# Nanobody mutations against a Nonomuraea cupin

The nanobody covered a surface of a Nonomuraea cupin formed by the target's N-terminal segment, adjoining strands and loops, and a short helix near its C-terminus. All structures and binding outcomes here were computed, and none was measured.

Target sequence: MESPKYSRSDAFVVRPDEKGVIYEYPNQSHALRISYMEVNGRRPGEPGKAFLEEDCTFAIYIIDGAGTIWIEGEEFKLGAQDVATVLAGKRWYVEGNLKYVTATTPAFYPEQSTMVDVNPG

Starting nanobody: QVQLVESGGALVQPGGSLRLSCAASGFTFSIYDMRWYRQAPGKEREWVAGMFIGYNVTSYEDSVKGRFTISRDDARNTVYLQMNSLKPEDTAVYYCNVYARRDYWGQGTQVTVSS

Here is the predicted structure of the unmutated complex.
Amino acid sequence: MESPKYSRSDAFVVRPDEKGVIYEYPNQSHALRISYMEVNGRRPGEPGKAFLEEDCTFAIYIIDGAGTIWIEGEEFKLGAQDVATVLAGKRWYVEGNLKYVTATTPAFYPEQSTMVDVNPG
Amino acid sequence: QVQLVESGGALVQPGGSLRLSCAASGFTFSIYDMRWYRQAPGKEREWVAGMFIGYNVTSYEDSVKGRFTISRDDARNTVYLQMNSLKPEDTAVYYCNVYARRDYWGQGTQVTVSS
């Protein structure tokens, strides 16, 4: 069952809304996880919200498209072959029409992730 | 420690139905995504169905959509796979899966669809 290699048929396909898709692959390690993402709009989609990963750092490698990543009040343009890194503890969201790979370390787990306000009151 | 135990696999005729169960322990069941996979002899393992808690959605591989239904009972820490209109190509060992910083798998339950 455990394997160093997983095929597209192993991928769990999630459509979080009508505009996006996520391919998640099984992972034999706590140290690292890889995901494929398509965003056509905003992630998270809720206006004024951002994700906060309290324990996990991740990087994205842009395969195709154009967009923006917001990290703690600053926006960065994204295009093909760009890399962005979001350190643990930083609020973030992405927006645009993007296809990218995400590498996350340590491997993602839900207890460390929350959705927070971009402009806390 | 995370444990997943599948049950309910059986031999059935084409067109029949089965309900698989996966009893889970060792993690906070109500906040984790639960998934079913299957592997037929000589084939690569494939994802079948999943529940994505953060998005409150269920998802299915195309060949089972409309025939299979994933559900959960948080009080019993159990996820189910209702399989209807079974076909010979559904023959496989079915595995329950949870991602809790890594993927954990049960030992599987055998489903055989043949006349």

Numbering is sequential along each chain, not by an antibody scheme. Mutations are always in the binder, and each candidate was compared with its parent, the best design up to that point.

## R101S

R101, in CDR3, lay against target Y109. With serine there, predicted affinity was far lower, and no reliable complex emerged. Serine is probably too short to cover the tyrosine ring.

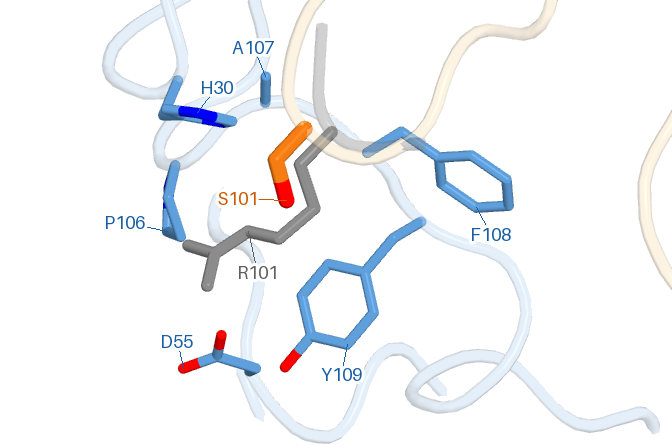
R101S overlaid on the parent's pose near target D55 and Y109, with the old side chain gray, the new one orange and target residues blue. In every panel, a dashed line is a polar contact in that particular model; the text follows the consensus of the predictions, so the two can differ.

## R35V and R101W

R35, in CDR1, touched target F12 and sat near the like charge of target R33, while R101 met target Y109. The pair scored far below the parent and could not be placed with confidence. Both mutations removed a long, positive side chain, but their effects could not be separated.

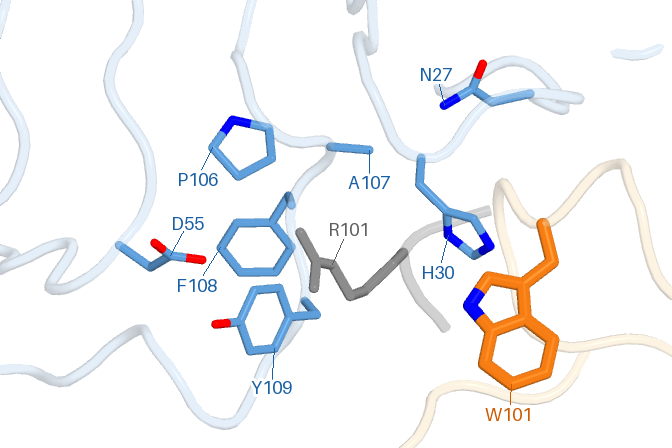
R101W overlaid on the parent's pose beside target H30, D55 and Y109.

## I31G

I31, in CDR1, rested on target E111. Glycine raised predicted affinity and was carried forward. It only grazed target P110, which binder Y32 no longer touched. The contacts do not explain the gain, though glycine may have let the loop relax.

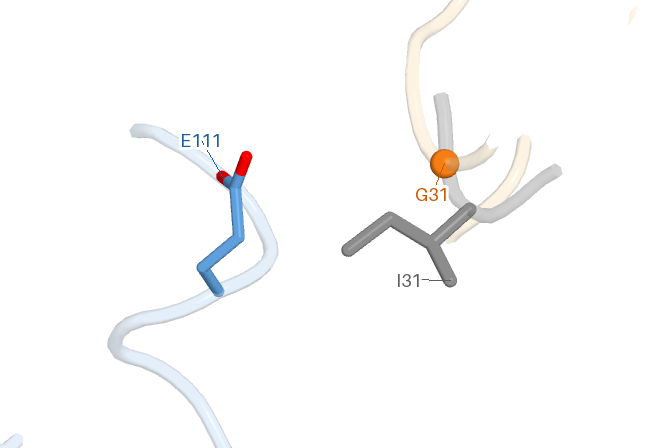
I31G beside target E111.

## F52S and Y99L

F52, in CDR2, contacted target F12, V14, I22 and E24. Y99, in CDR3, lay on target R33 and F108 and hydrogen-bonded to the F108 backbone. Replacing both was expected to hurt badly, and the binding mode became uncertain. Losing two rings at once may have left too much surface uncovered.

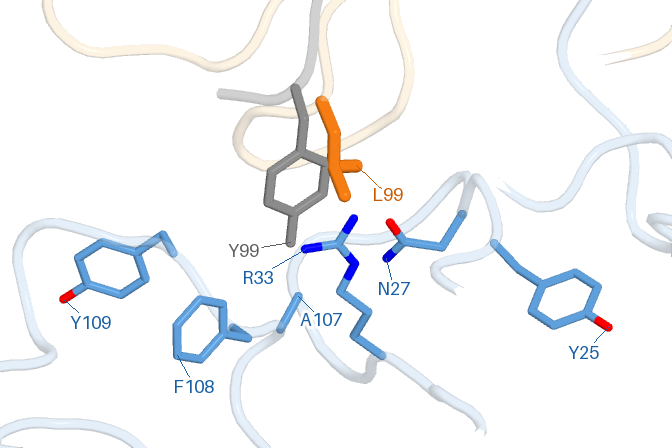
Y99L overlaid on the parent's pose near target R33, F108 and Y109.

## G31L and S59N

G31 brushed target P110, and S59, in CDR2, hydrogen-bonded to the backbone of target V13. This candidate fell far below the parent, with no dependable pose. Asparagine may have disturbed that short-range bond, though neither mutation was tested alone.

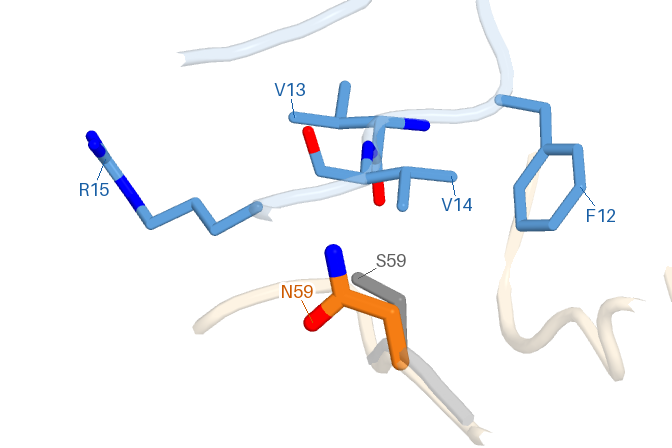
S59N overlaid on the parent's pose along target F12, V13 and V14.

## R35F and R102F

R35 touched target F12, and R102, in CDR3, formed a salt bridge with target E2. Predicted affinity dropped sharply, and the model settled on no clear complex. Phenylalanine cannot form a salt bridge, but either mutation could have been responsible.

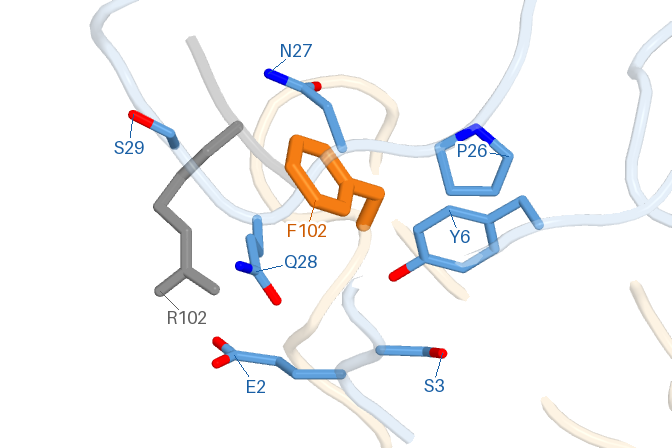
R102F overlaid on the parent's pose near target E2, N27 and Q28.

## A100S

A100, in CDR3, had no consistent contact with the target. Serine scored below the parent, despite forming a hydrogen bond to target E111. That bond may not have repaid the cost of stripping water from both partners.

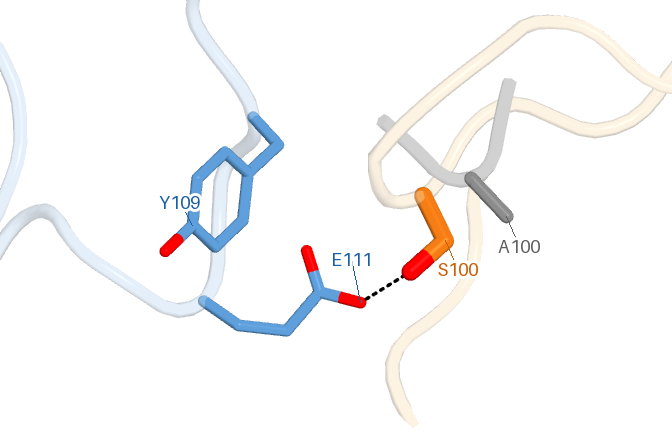
A100S near target Y109 and E111.

## F52S and G54L

F52 contacted target F12, V14, I22 and E24, whereas G54, also in CDR2, made no lasting contact. The pair was expected to help and became the parent.

S52 retained V14, and L54 reached target F108. Binder R35 gained a salt bridge with target E24, although binder D33 also neared that acid. Binder R45 lost target Y6, and binder Y55 lost its hydrogen bond to target R43. Removing the ring plausibly opened access to E24 while leucine supplied nonpolar contact elsewhere.

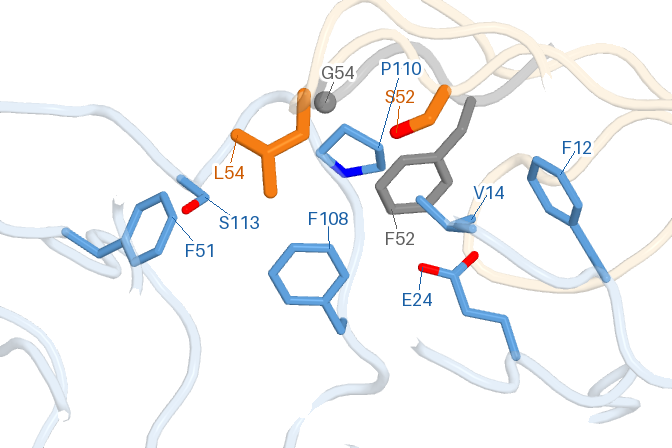
F52S and G54L among target F12, V14, E24 and F108.

## S59R

The S59 hydrogen bond to the target V13 backbone was still present. Arginine gave much lower predicted affinity and no trustworthy pose. Together with the asparagine candidate, this suggested that the site suits a small hydroxyl side chain.

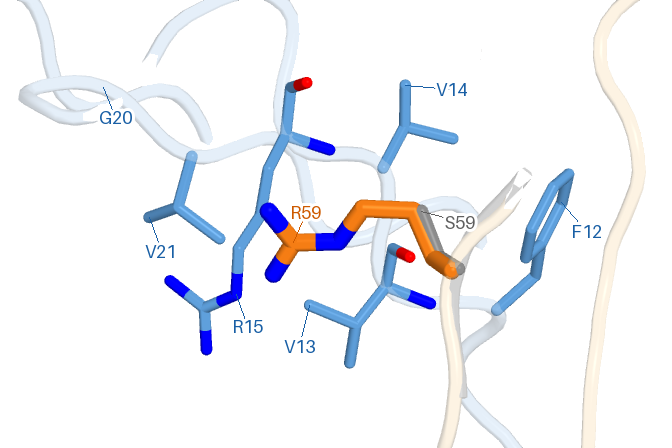
S59R overlaid on the parent's pose near target V13, V14 and R15.

## Y99F

Y99 lay against target R33, F108 and Y109 and hydrogen-bonded to the F108 backbone. Phenylalanine scored level with the parent and was not kept. It preserved all three packing contacts but lost the bond, and binder R102 left target Q28. The hydroxyl apparently contributed little.

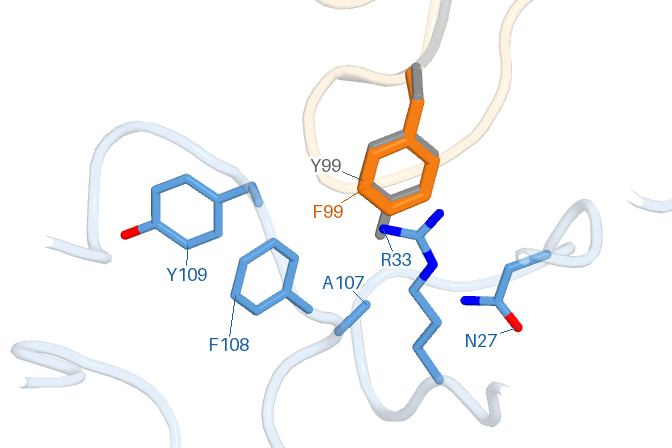
Y99F among target R33, F108 and Y109.

## G31R and S52A

G31 lightly touched target E111, and S52 contacted target V14. Together these mutations were expected to hurt greatly, leaving the pose unresolved. An arginine near a glutamate was thus no guarantee of improvement, although loss of the serine hydroxyl could also have been the cause.

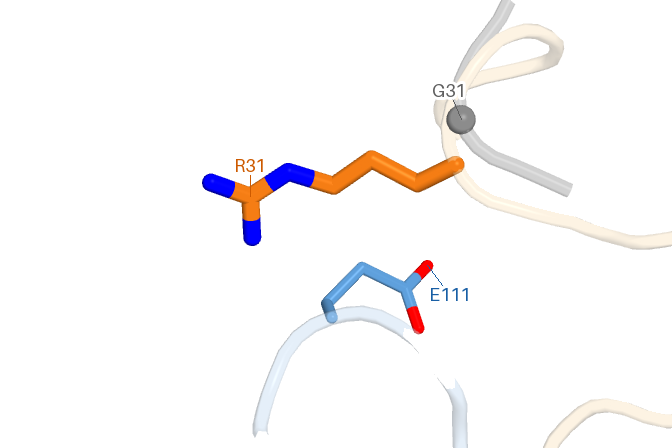
G31R overlaid on the parent's pose near target E111.

## G50F

G50, in CDR2, made only glancing contact with target F12. Phenylalanine scored far below the parent and yielded no convincing complex. There was probably no room for a ring so close to the target strand.

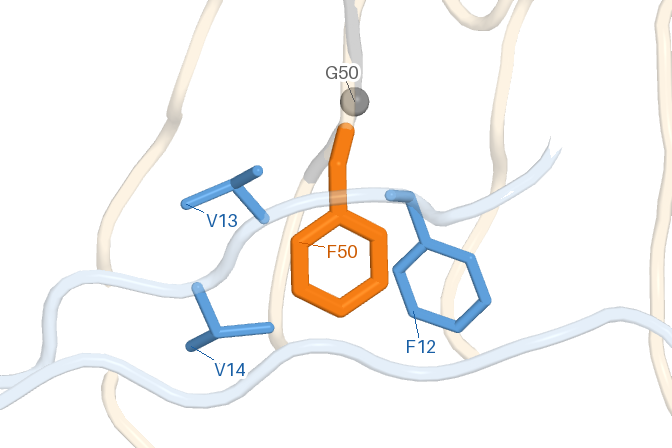
G50F beside target F12, V13 and V14.

## Y32S and D103E

Y32, in CDR1, both touched and hydrogen-bonded to target E111. D103, in CDR3, rested on target P26 and bonded to the target N27 backbone through its side chain and main chain. Predicted affinity was higher, and both mutations were retained.

S32 still bonded to E111. E103 kept P26 and one bond to N27, and added a salt bridge with target R33. Binder D33 gained target F12 and P110, binder L54 moved from target F108 to F51, and binder Y99 also lost F108. Glutamate's longer reach may have helped, but the credit could not be divided.

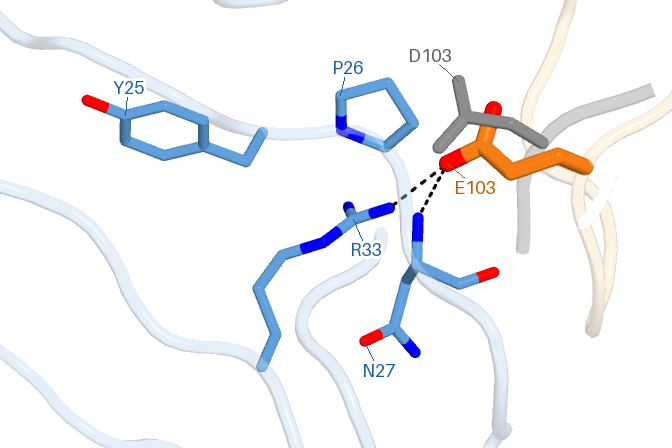
D103E beside target P26, N27 and R33.

## G31L and L54I

G31 skimmed target P110 and E111, while L54 sat against target F51 and S113. Predicted affinity was essentially unchanged, so the parent stayed. L31 touched E111, and I54 kept leucine's partners and added P110. Leucine at 31 was tolerable here, which pointed toward S59N in the earlier pairing, although the background had changed.

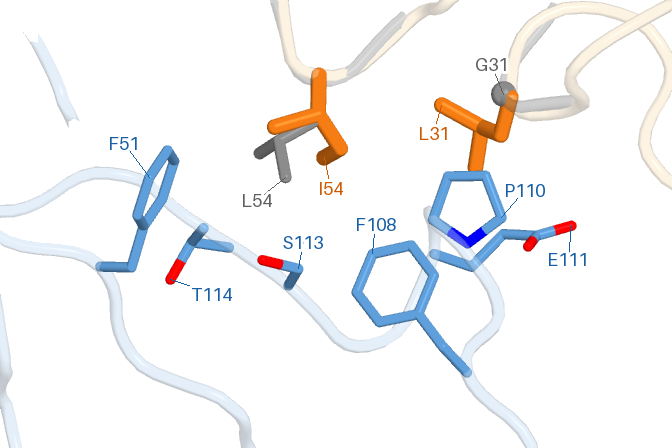
L54I and G31L near target F51, P110, E111 and S113.

## L54Y and Y55L

L54 contacted target F51 and S113, and its CDR2 neighbor Y55 spanned target V14, P16, I22, R43 and F51. The exchange scored far below the parent, with no well-defined pose. Leucine may have been too small for tyrosine's broad patch, or tyrosine too bulky at 54.

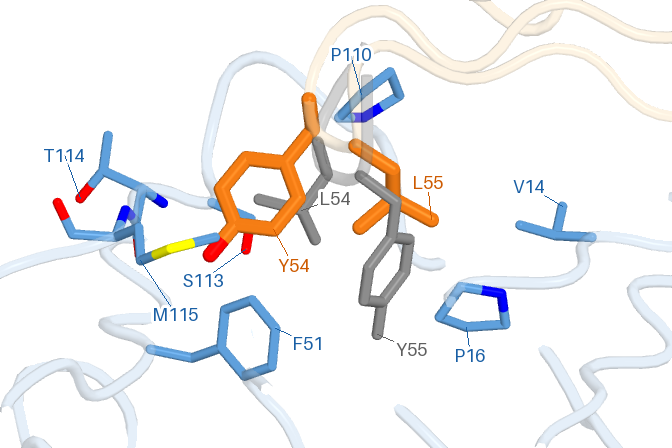
Y55L and L54Y overlaid on the parent's pose near target V14, P16, F51 and S113.

## Y99L

Y99 now hydrogen-bonded to target H30 and lay on target R33, A107 and Y109. Leucine raised predicted affinity and was kept.

L99 contacted target R33, Y109 and P110. Binder R101 gained a salt bridge with target D55, binder Y37 reached target P26, and binder S52 reached target F12. Meanwhile, binder S32, D33 and R45 lost their contacts with target E111, F12 and M1, respectively. The smaller side chain may have let CDR3 settle more snugly. F52S and Y99L had fared badly together in an earlier parent, so their value evidently depended on the surrounding residues.

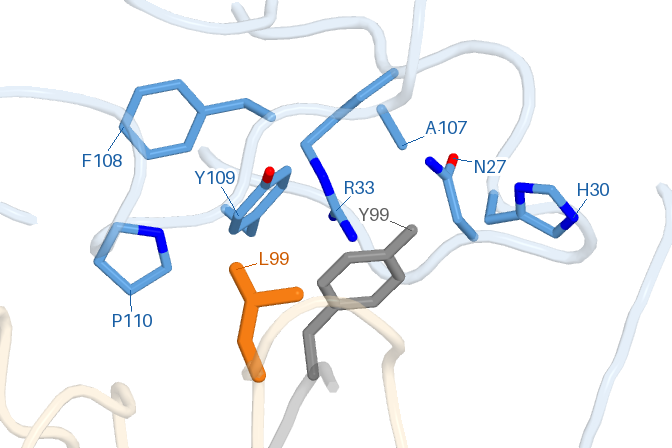
Y99L among target R33, Y109 and P110.

## The best design and what the target favors

The best design carried I31G, Y32S, F52S, G54L, Y99L and D103E. It scored far above the start, with a confidently predicted interface.

Final nanobody: QVQLVESGGALVQPGGSLRLSCAASGFTFSGSDMRWYRQAPGKEREWVAGMSILYNVTSYEDSVKGRFTISRDDARNTVYLQMNSLKPEDTAVYYCNVLARREYWGQGTQVTVSS

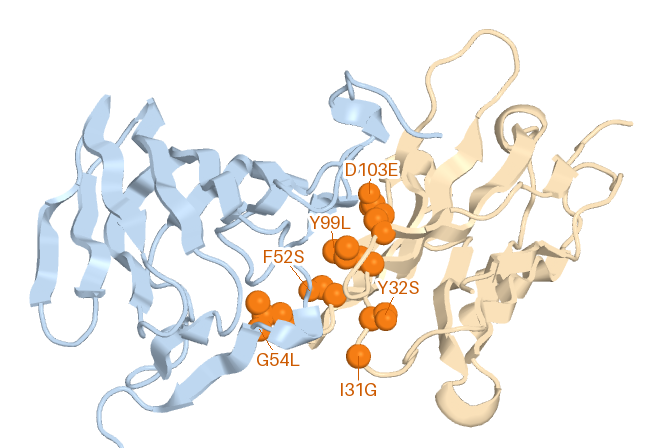
The final complex, with the target pale blue, the binder pale orange and the side chains that differ from the start as orange spheres.

The predictions favor a binder that holds the target's N-terminal segment with its framework. Binder Y37, E44, R45 and W47 engaged target S7 and S9 through V13, while binder Y95 and W105 covered target M1, although none of these was mutated.

In CDR2, the models favor glycine at 50 and serine at 59, where it bonds to the target V13 backbone. They also favor a small residue at 52 paired with a branched aliphatic one at 54 against target F51, and tyrosine at 55 over the patch around target V14. In CDR1, glycine at 31 and serine at 32 suffice.

In CDR3, the predictions favor a nonpolar residue at 99, most clearly leucine, between target R33 and P110. They also favor glutamate at 103 beside target P26 and N27, and arginine at 101 facing target D55 and Y109. Arginines at binder 35 and 102, which met target E24 and H30, appear worth keeping, though they were replaced only in double mutants.

The predictions argue against bulk at 50, longer side chains at 59, shortening R101 and adding a hydroxyl at 100. A mutation rejected as part of a pair may still deserve another test once its neighbors have changed.